# Minibinder design against a Burkholderiaceae copper resistance protein

A phenylalanine in a surface loop marks this site on the copper resistance protein from Burkholderiaceae, with neighbouring loops and strands supplying charged side chains and accessible backbone. The binder is a 66-residue minibinder. All structures here are models, and every effect on binding is predicted from them, not measured.

Target sequence (possibly one domain of the protein): MNQLNYRWYRCLAPLAAFIATVAFTSSAFAHAMPQKEVPAPTTTVAAPQQVSITFDDPLEPAFSTLTLTNAKGQRVTKNKSQVAADNHKLMTLVLPALSPGRYTAHWAAVALDGHRTHGEYSFRVK

Starting binder: SEEDENFGEDLTDEDFEEVRREFERYIEEKFRRGEVDPDDPEAVLRERRKFFYRGLRERLRRRAAA

Structure prediction before any mutation:
């Protein structure tokens, strides 16, 4: 048993918080953050048939969302995004035919522990 | 189906904040009653998932009824 370990028995790092480490628990982390966006941010691509984001944590399907707006701020489809049944880190939005221009993806990701993160990024269609 | 319904577009950060506070009280009572083992992370996750789903959906229902 580790004698300096009274900090530890709140511990496994995760149960509470500890030390430099205690304040470090979890809540400083946004839990689900994008790892890979297709189309990638700030790129110019041929009109895609979908937007997808792979996150670094599994998502709650009932609460996680992805929408796309055009340069005028108009939503391009009423379709809802889906978290892939066989990969809960993957969220996809199926798109109509897109005109050339700038588009902004709006995402909100809810991890399994209930933390919500959200953000935006843009790409262009040629 | 209702189990697969995505209603996240209608939710706000404040909805999650409030349900999270309610869950903290709920899960502490479950721990005190011995109904959920605090050292069983899978059991806690199952409780959290159910509680958030029901709590957030109820908040939306109340808005629609007002």
């Amino acid at each position: 048993m580790n004698q300096l370990n009274y900090r530890w028995y709140r511990c496994l790092a995760p149960l509470a918080a500890f030390i430099a480490t205690v304040a470090f628990t979890s809540s400083a982390f946004a839990h689900a953050m994008p790892q890979k966006e297709v189309p990638a941010p700030t790129t110019t691509v041929a009109a895609p048939q979908q937007v997808s984001i792979t996150f670094d944590d599994p998502l709650e399907p009932a609460f996680s969302t992805l929408t796309l707006t055009n340069a005028k701020g108009q939503r391009v489809t009423k379709n809802k995004s889906q978290v892939a049944a066989d990969n809960h880190k993957l969220m996809t939005l199926v798109l109509p035919a897109l005109s050339p221009g700038r588009y902004t993806a709006h995402w909100a990701a809810v991890a399994l522990d209930g933390h919500r993160t959200h953000g935006e990024y843009s790409f262009r269609v040629k | 189906s209702e189990e697969d319904e995505n209603f996240g577009e209608d939710l706000t950060d404040e909805d999650f904040e409030e349900v999270r506070r309610e869950f903290e009280r709920y899960i502490e009572e479950k721990f005190r009653r011995g109904e959920v083992d605090p050292d069983d992370p899978e059991a806690v996750l199952r409780e959290r998932r159910k509680f958030f789903y029901r709590g957030l959906r109820e908040r939306l229902r109340r808005r629609a009824a007002a």

At the start, binder F7, F16, F52, Y53 and L56 surround that phenylalanine, target F63. Binder N6, F7 and G8 hydrogen-bond to the target backbone around A62, while binder E9, D13 and R49 form salt bridges with target R75, R116 and E60, respectively. Each round makes replacements in the best design so far and is compared with it.

Round 1. With E42A, in helix 2, computed binding goes up. Neither side chain has a steady target contact, although binder L11 now rests against target F63. Any benefit is probably indirect, perhaps through alanine's preference for helices. E42A is carried forward.

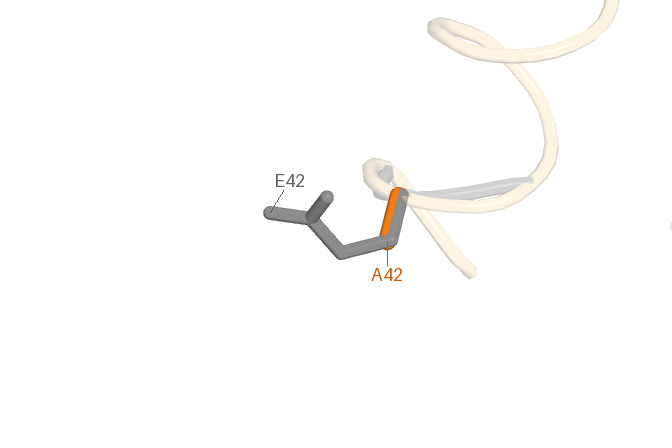
E42A, with the old side chain gray and the new one orange; target residues, blue in these close-ups, are too distant to appear. The close-ups each come from a single predicted structure, whose polar contacts are dashed; the text goes by what most predictions agree on, which may be fewer bonds.

Round 2. F23L/F52S is predicted to diminish binding sharply. In helix 2, F52 lies against target F63 and G114, whereas serine only grazes F63. In helix 1, L23 brushes target D113, where F23 had no steady contact. The pose shifts, and hydrogen bonds from binder G8 to target A62 and binder D13 to target H118 disappear. Both replacements are dropped.

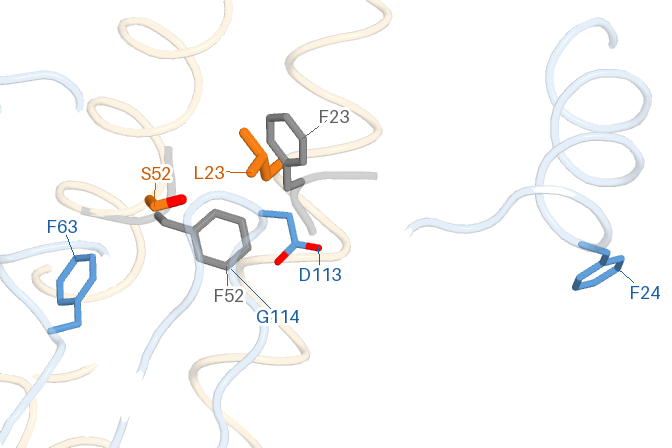
F23L/F52S with target F63, D113 and G114.

Round 3. G8A sends computed binding far down and is discarded. The loop glycine shares a backbone hydrogen bond with target A62; alanine touches target F63 instead. Binder N6 also loses its contact with A62 and its bonds to the backbone of target P61 and S64. The loop probably needs a conformation that glycine adopts most easily.

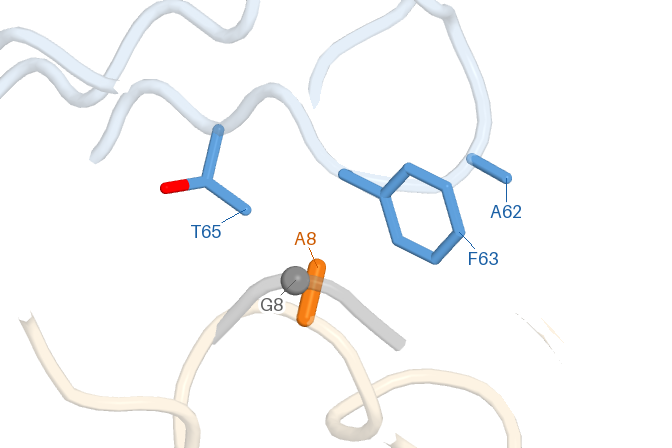
G8A with target A62, F63 and T65.

Round 4. F52S alone is predicted to diminish binding greatly and is not kept. Serine again gives up target G114 and scarcely reaches F63, and binder L11 leaves F63 too. A hydrogen bond gained between binder R48 and the target D113 backbone does not compensate. Lost nonpolar bulk at position 52 could therefore account for round 2 as well.

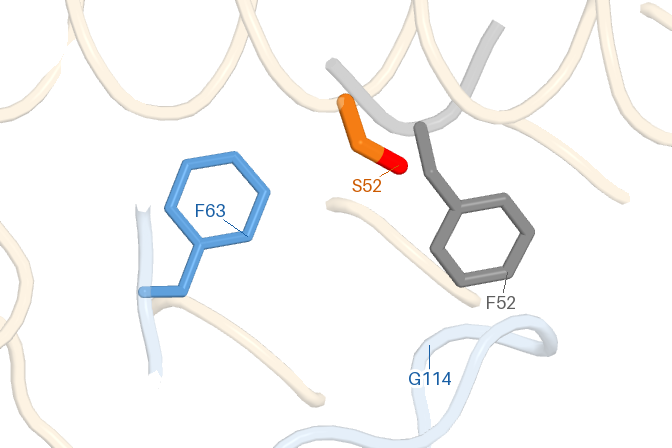
F52S with target F63 and G114.

Round 5. Computed binding goes down steeply with R32F/R48D, which is set aside. Position 32, in helix 1, has no steady target contact either way. Position 48, in helix 2, still touches target D113, but now sets one acid against another, and binder N6 loses contact with target A62. Repulsion is plausible, though R48D is not tested alone.

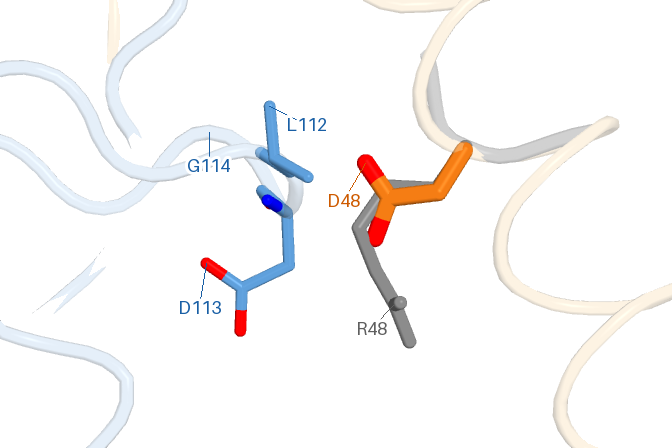
R48D with target L112, D113 and G114.

Round 6. F16Y is predicted to diminish binding severely and is discarded. From helix 1, F16 nestles against target F63, V110 and R116; with tyrosine, the binder cannot be placed reliably. The added hydroxyl may fit poorly in this largely nonpolar spot.

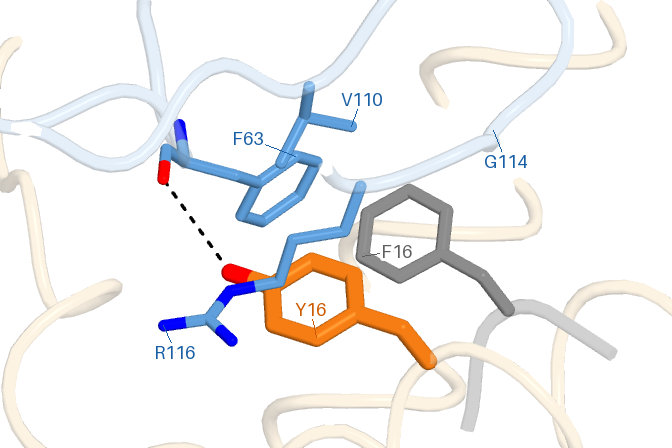
F16Y with target F63, V110, G114 and R116.

Round 7. F52L/L60V, both in helix 2, is predicted to boost binding. L52 keeps contact with target G114 but not F63, and binder L45 loses target L112. Binder position 60 has no steady target contact before or after. These contacts do not explain the gain, but they suggest that leucine, unlike serine, supplies enough nonpolar bulk at position 52. Both replacements are carried forward.

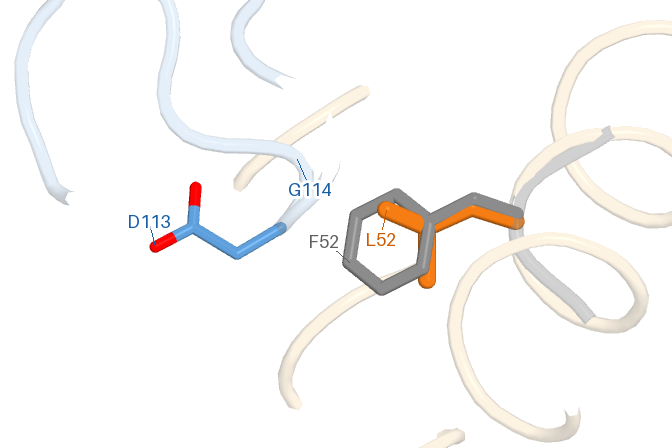
F52L with target D113 and G114.

Round 8. With R49Y/Y53N, computed binding goes far down and the binder's placement becomes uncertain. In helix 2, R49 had paired with target E60 and touched L112, while Y53 covered target A62 and F63. Losing either the charge or the ring could be responsible. Neither replacement is kept.

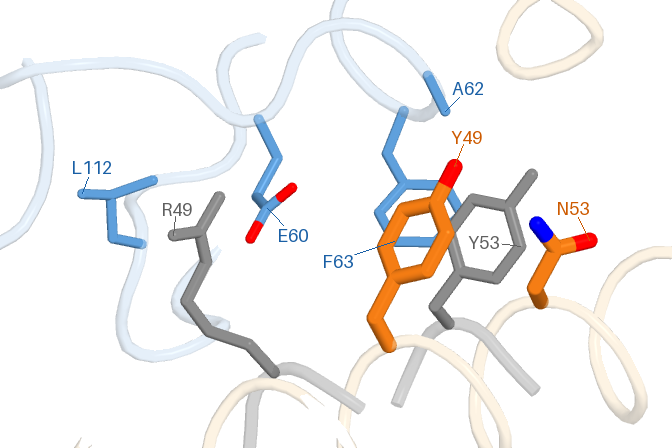
R49Y/Y53N with target E60, A62, F63 and L112.

Round 9. E9L/L56F is predicted to diminish binding heavily, and no dependable pose emerges. Loop residue E9 had touched target T65 and formed a salt bridge with R75, which leucine cannot do. A larger ring at position 56, in helix 2, might also crowd target F63, which L56 touched. The pair is dropped.

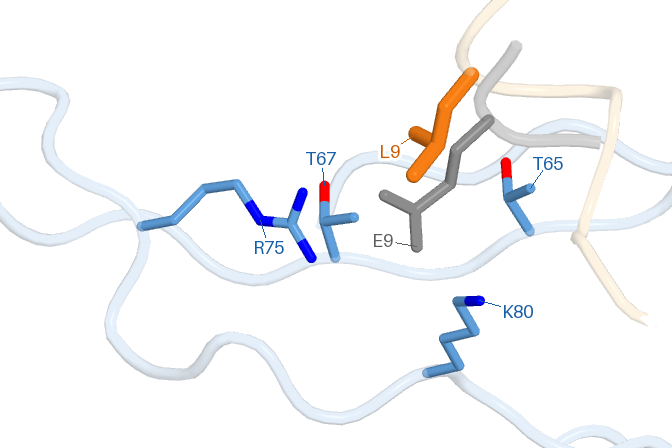
E9L with target T65, T67, R75 and K80.

Round 10. V44T leaves computed binding about level. This helix 2 position has no steady target contact with either side chain. Binder N6 adds a hydrogen bond to the target S81 backbone without evident benefit, and V44 stays.

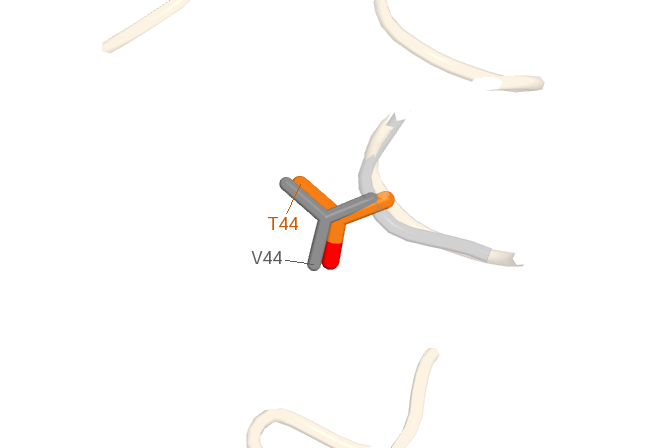
V44T, with no target residue near enough to draw.

Round 11. Computed binding goes down a long way with F7M/F16Y, which is discarded. In the loop, M7 preserves the backbone bond to target A62 and the contact with F63. Y16 retains target V110 and R116 but loses F63. Binder N6 lets go of target P61 and A62, although binder L45 and R49 gain contact with target L112 and E60. Given round 6, F16Y is the likelier cause.

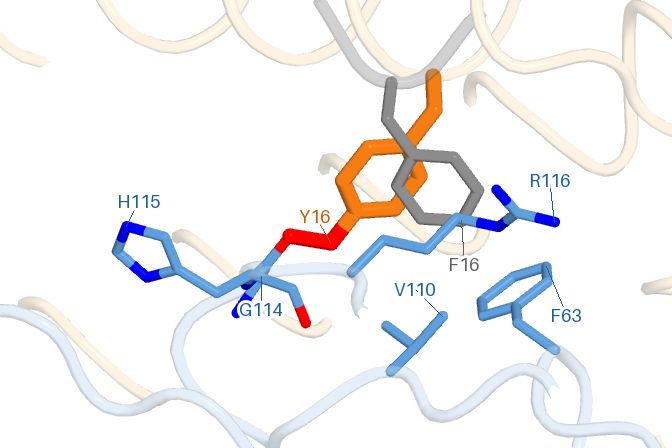
F16Y with target F63, V110, G114, H115 and R116.

Round 12. F7Y is predicted to diminish binding, so F7 stays. Tyrosine makes the same backbone bond to target A62 and the same contact with F63, leaving the decline unexplained by contacts. Its hydroxyl may be awkward to accommodate.

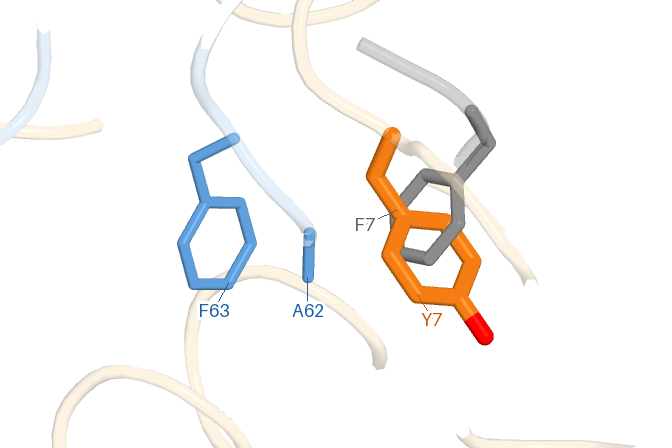
F7Y with target A62 and F63.

Round 13. P38D makes essentially no difference to computed binding. Neither residue at this loop position holds a steady target contact, consistent with a tolerant spot outside the interface. P38 is retained.

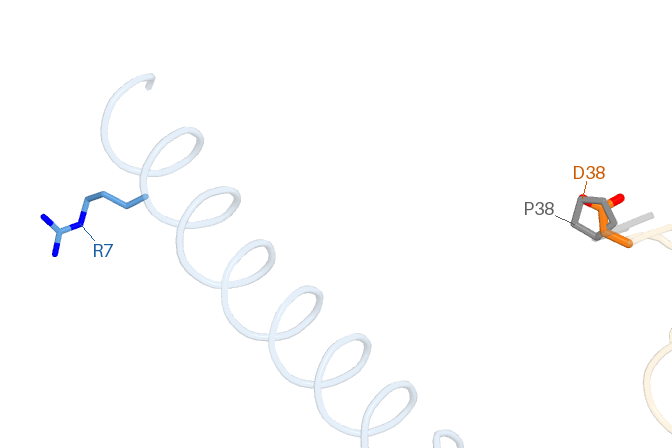
P38D with target R7.

Round 14. E9T takes computed binding down sharply and is not kept. Threonine still touches target T65, but the salt bridge with R75 is gone, and a new contact between binder R49 and target E60 does not offset it. This lone replacement points to the long, charged glutamate as what matters.

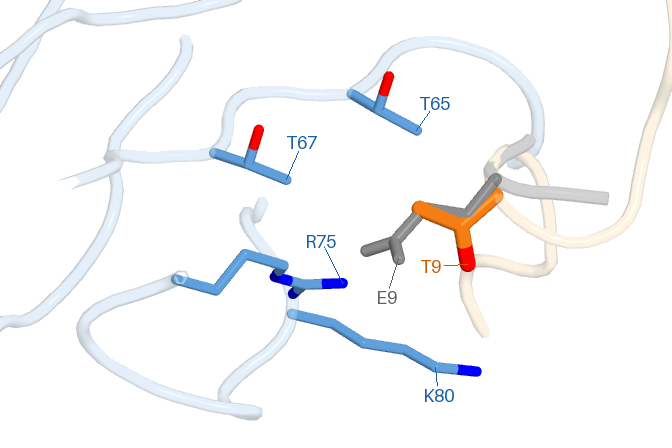
E9T with target T65, T67, R75 and K80.

Round 15. E5D/E9I, both in the loop, is predicted to diminish binding greatly. Position 5 trades a glancing contact with target A62 for one with K80. I9 only skims target T65, T67 and R75, and the missing salt bridge is again the probable cause. Both replacements are dropped.

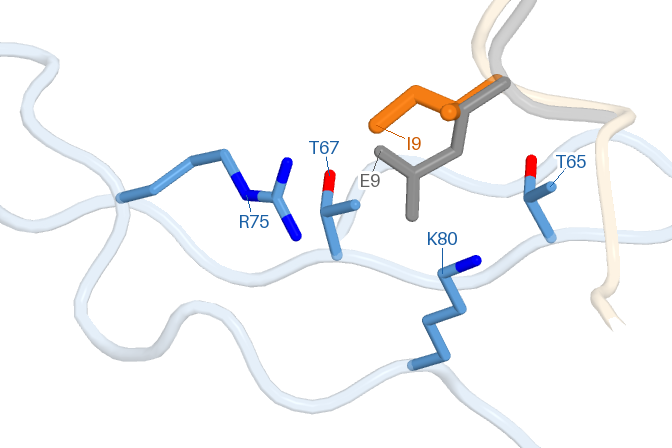
E9I with target T65, T67, R75 and K80.

Round 16. Computed binding goes down with Y53R, and Y53 stays. Arginine still reaches target F63 but loses A62. A flat ring probably covers this nonpolar stretch better than a flexible, charged chain.

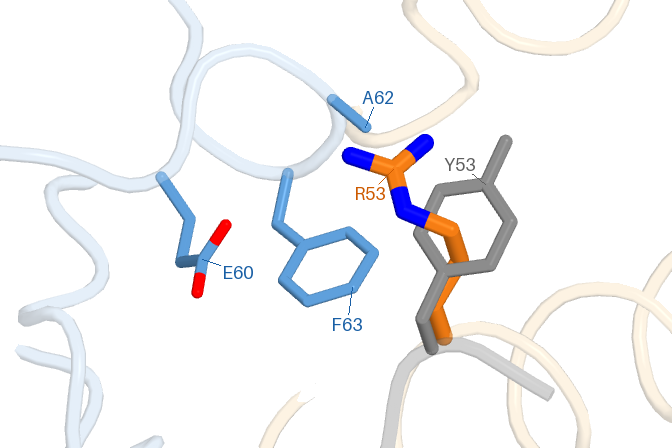
Y53R with target E60, A62 and F63.

Round 17. F16L/D37P is predicted to boost binding. L16 keeps target V110 and R116 while releasing F63, and loop position 37 has no steady target contact either way. New hydrogen bonds link binder N6 to the target S81 backbone, the binder L11 backbone to target R116, and binder R20 to the target G114 backbone. Y16 also lost F63, so size and polarity may matter more here than that contact. Leucine may allow closer seating, or proline may stiffen the loop; their effects are not separated. Both are carried forward.

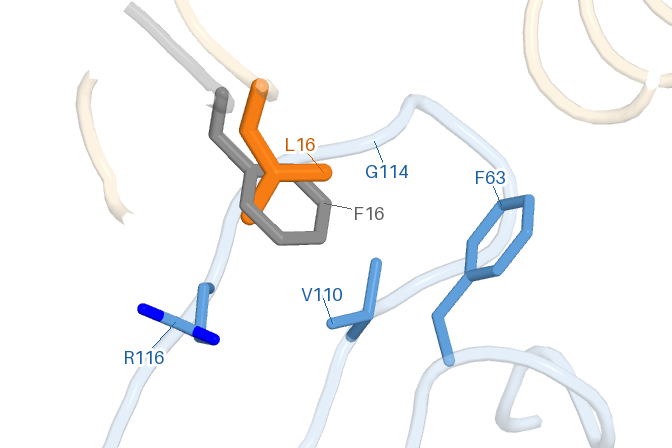
F16L with target F63, V110, G114 and R116.

Round 18. With E9Q/R20Y, computed binding goes far down and the pose cannot be trusted. Glutamine has glutamate's shape but lacks the charge to pair with target R75. In helix 1, tyrosine replaces an arginine that bonded to the target G114 backbone and lay against G114 and H115. Either change could contribute, and neither is kept.

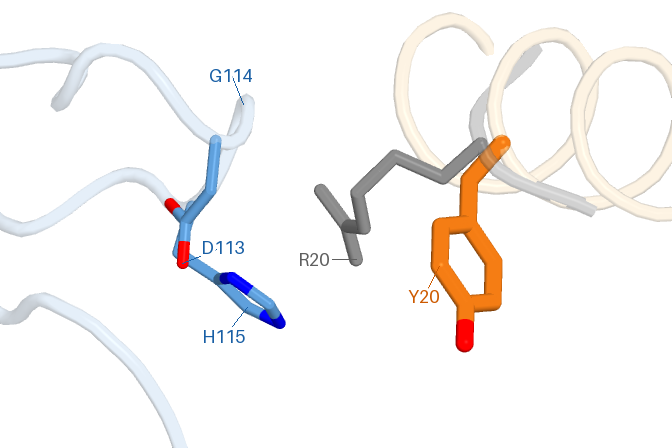
R20Y with target D113, G114 and H115.

The best design overall comes from round 17 and carries F16L/D37P/E42A/F52L/L60V. Its computed binding is far above that of the start, and its interface is modelled with confidence.

Final binder: SEEDENFGEDLTDEDLEEVRREFERYIEEKFRRGEVPPDDPAAVLRERRKFLYRGLRERVRRRAAA

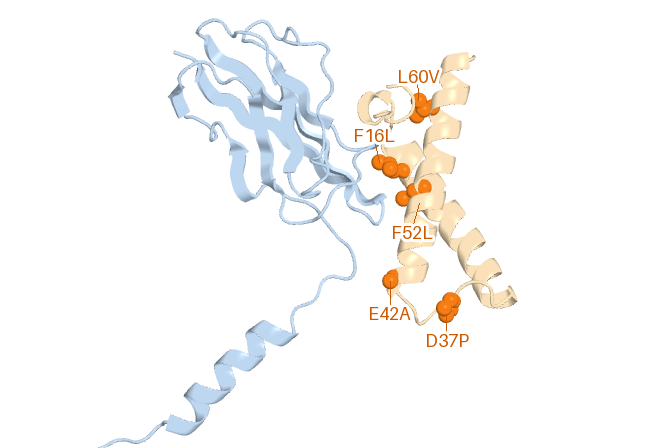
The final complex, with the target pale blue, the binder pale orange and side chains that differ from the start as orange spheres.

The predictions favor a nonpolar surround for target F63, supplied in the final model by binder F7, L11, L52, Y53 and L56. Binder position 16 does well with a hydroxyl-free hydrophobic side chain against target V110 and R116. Leucine serves at both 16 and 52, though each arrived alongside another replacement. Binder N6, F7 and G8 hold the target backbone around A62, with glycine preferred at position 8.

Around this core, the models favor complementary charges, most clearly binder E9 against target R75. The best design also keeps binder D13 with target R116, binder R49 with target E60, binder R48 beside target D113 and binder R20 on the target G114 backbone. The predictions argue against uncharged residues at binder position 9, alanine at 8, tyrosine at 7 or 16, serine at 52, arginine at 53 and, less certainly, an acid at 48.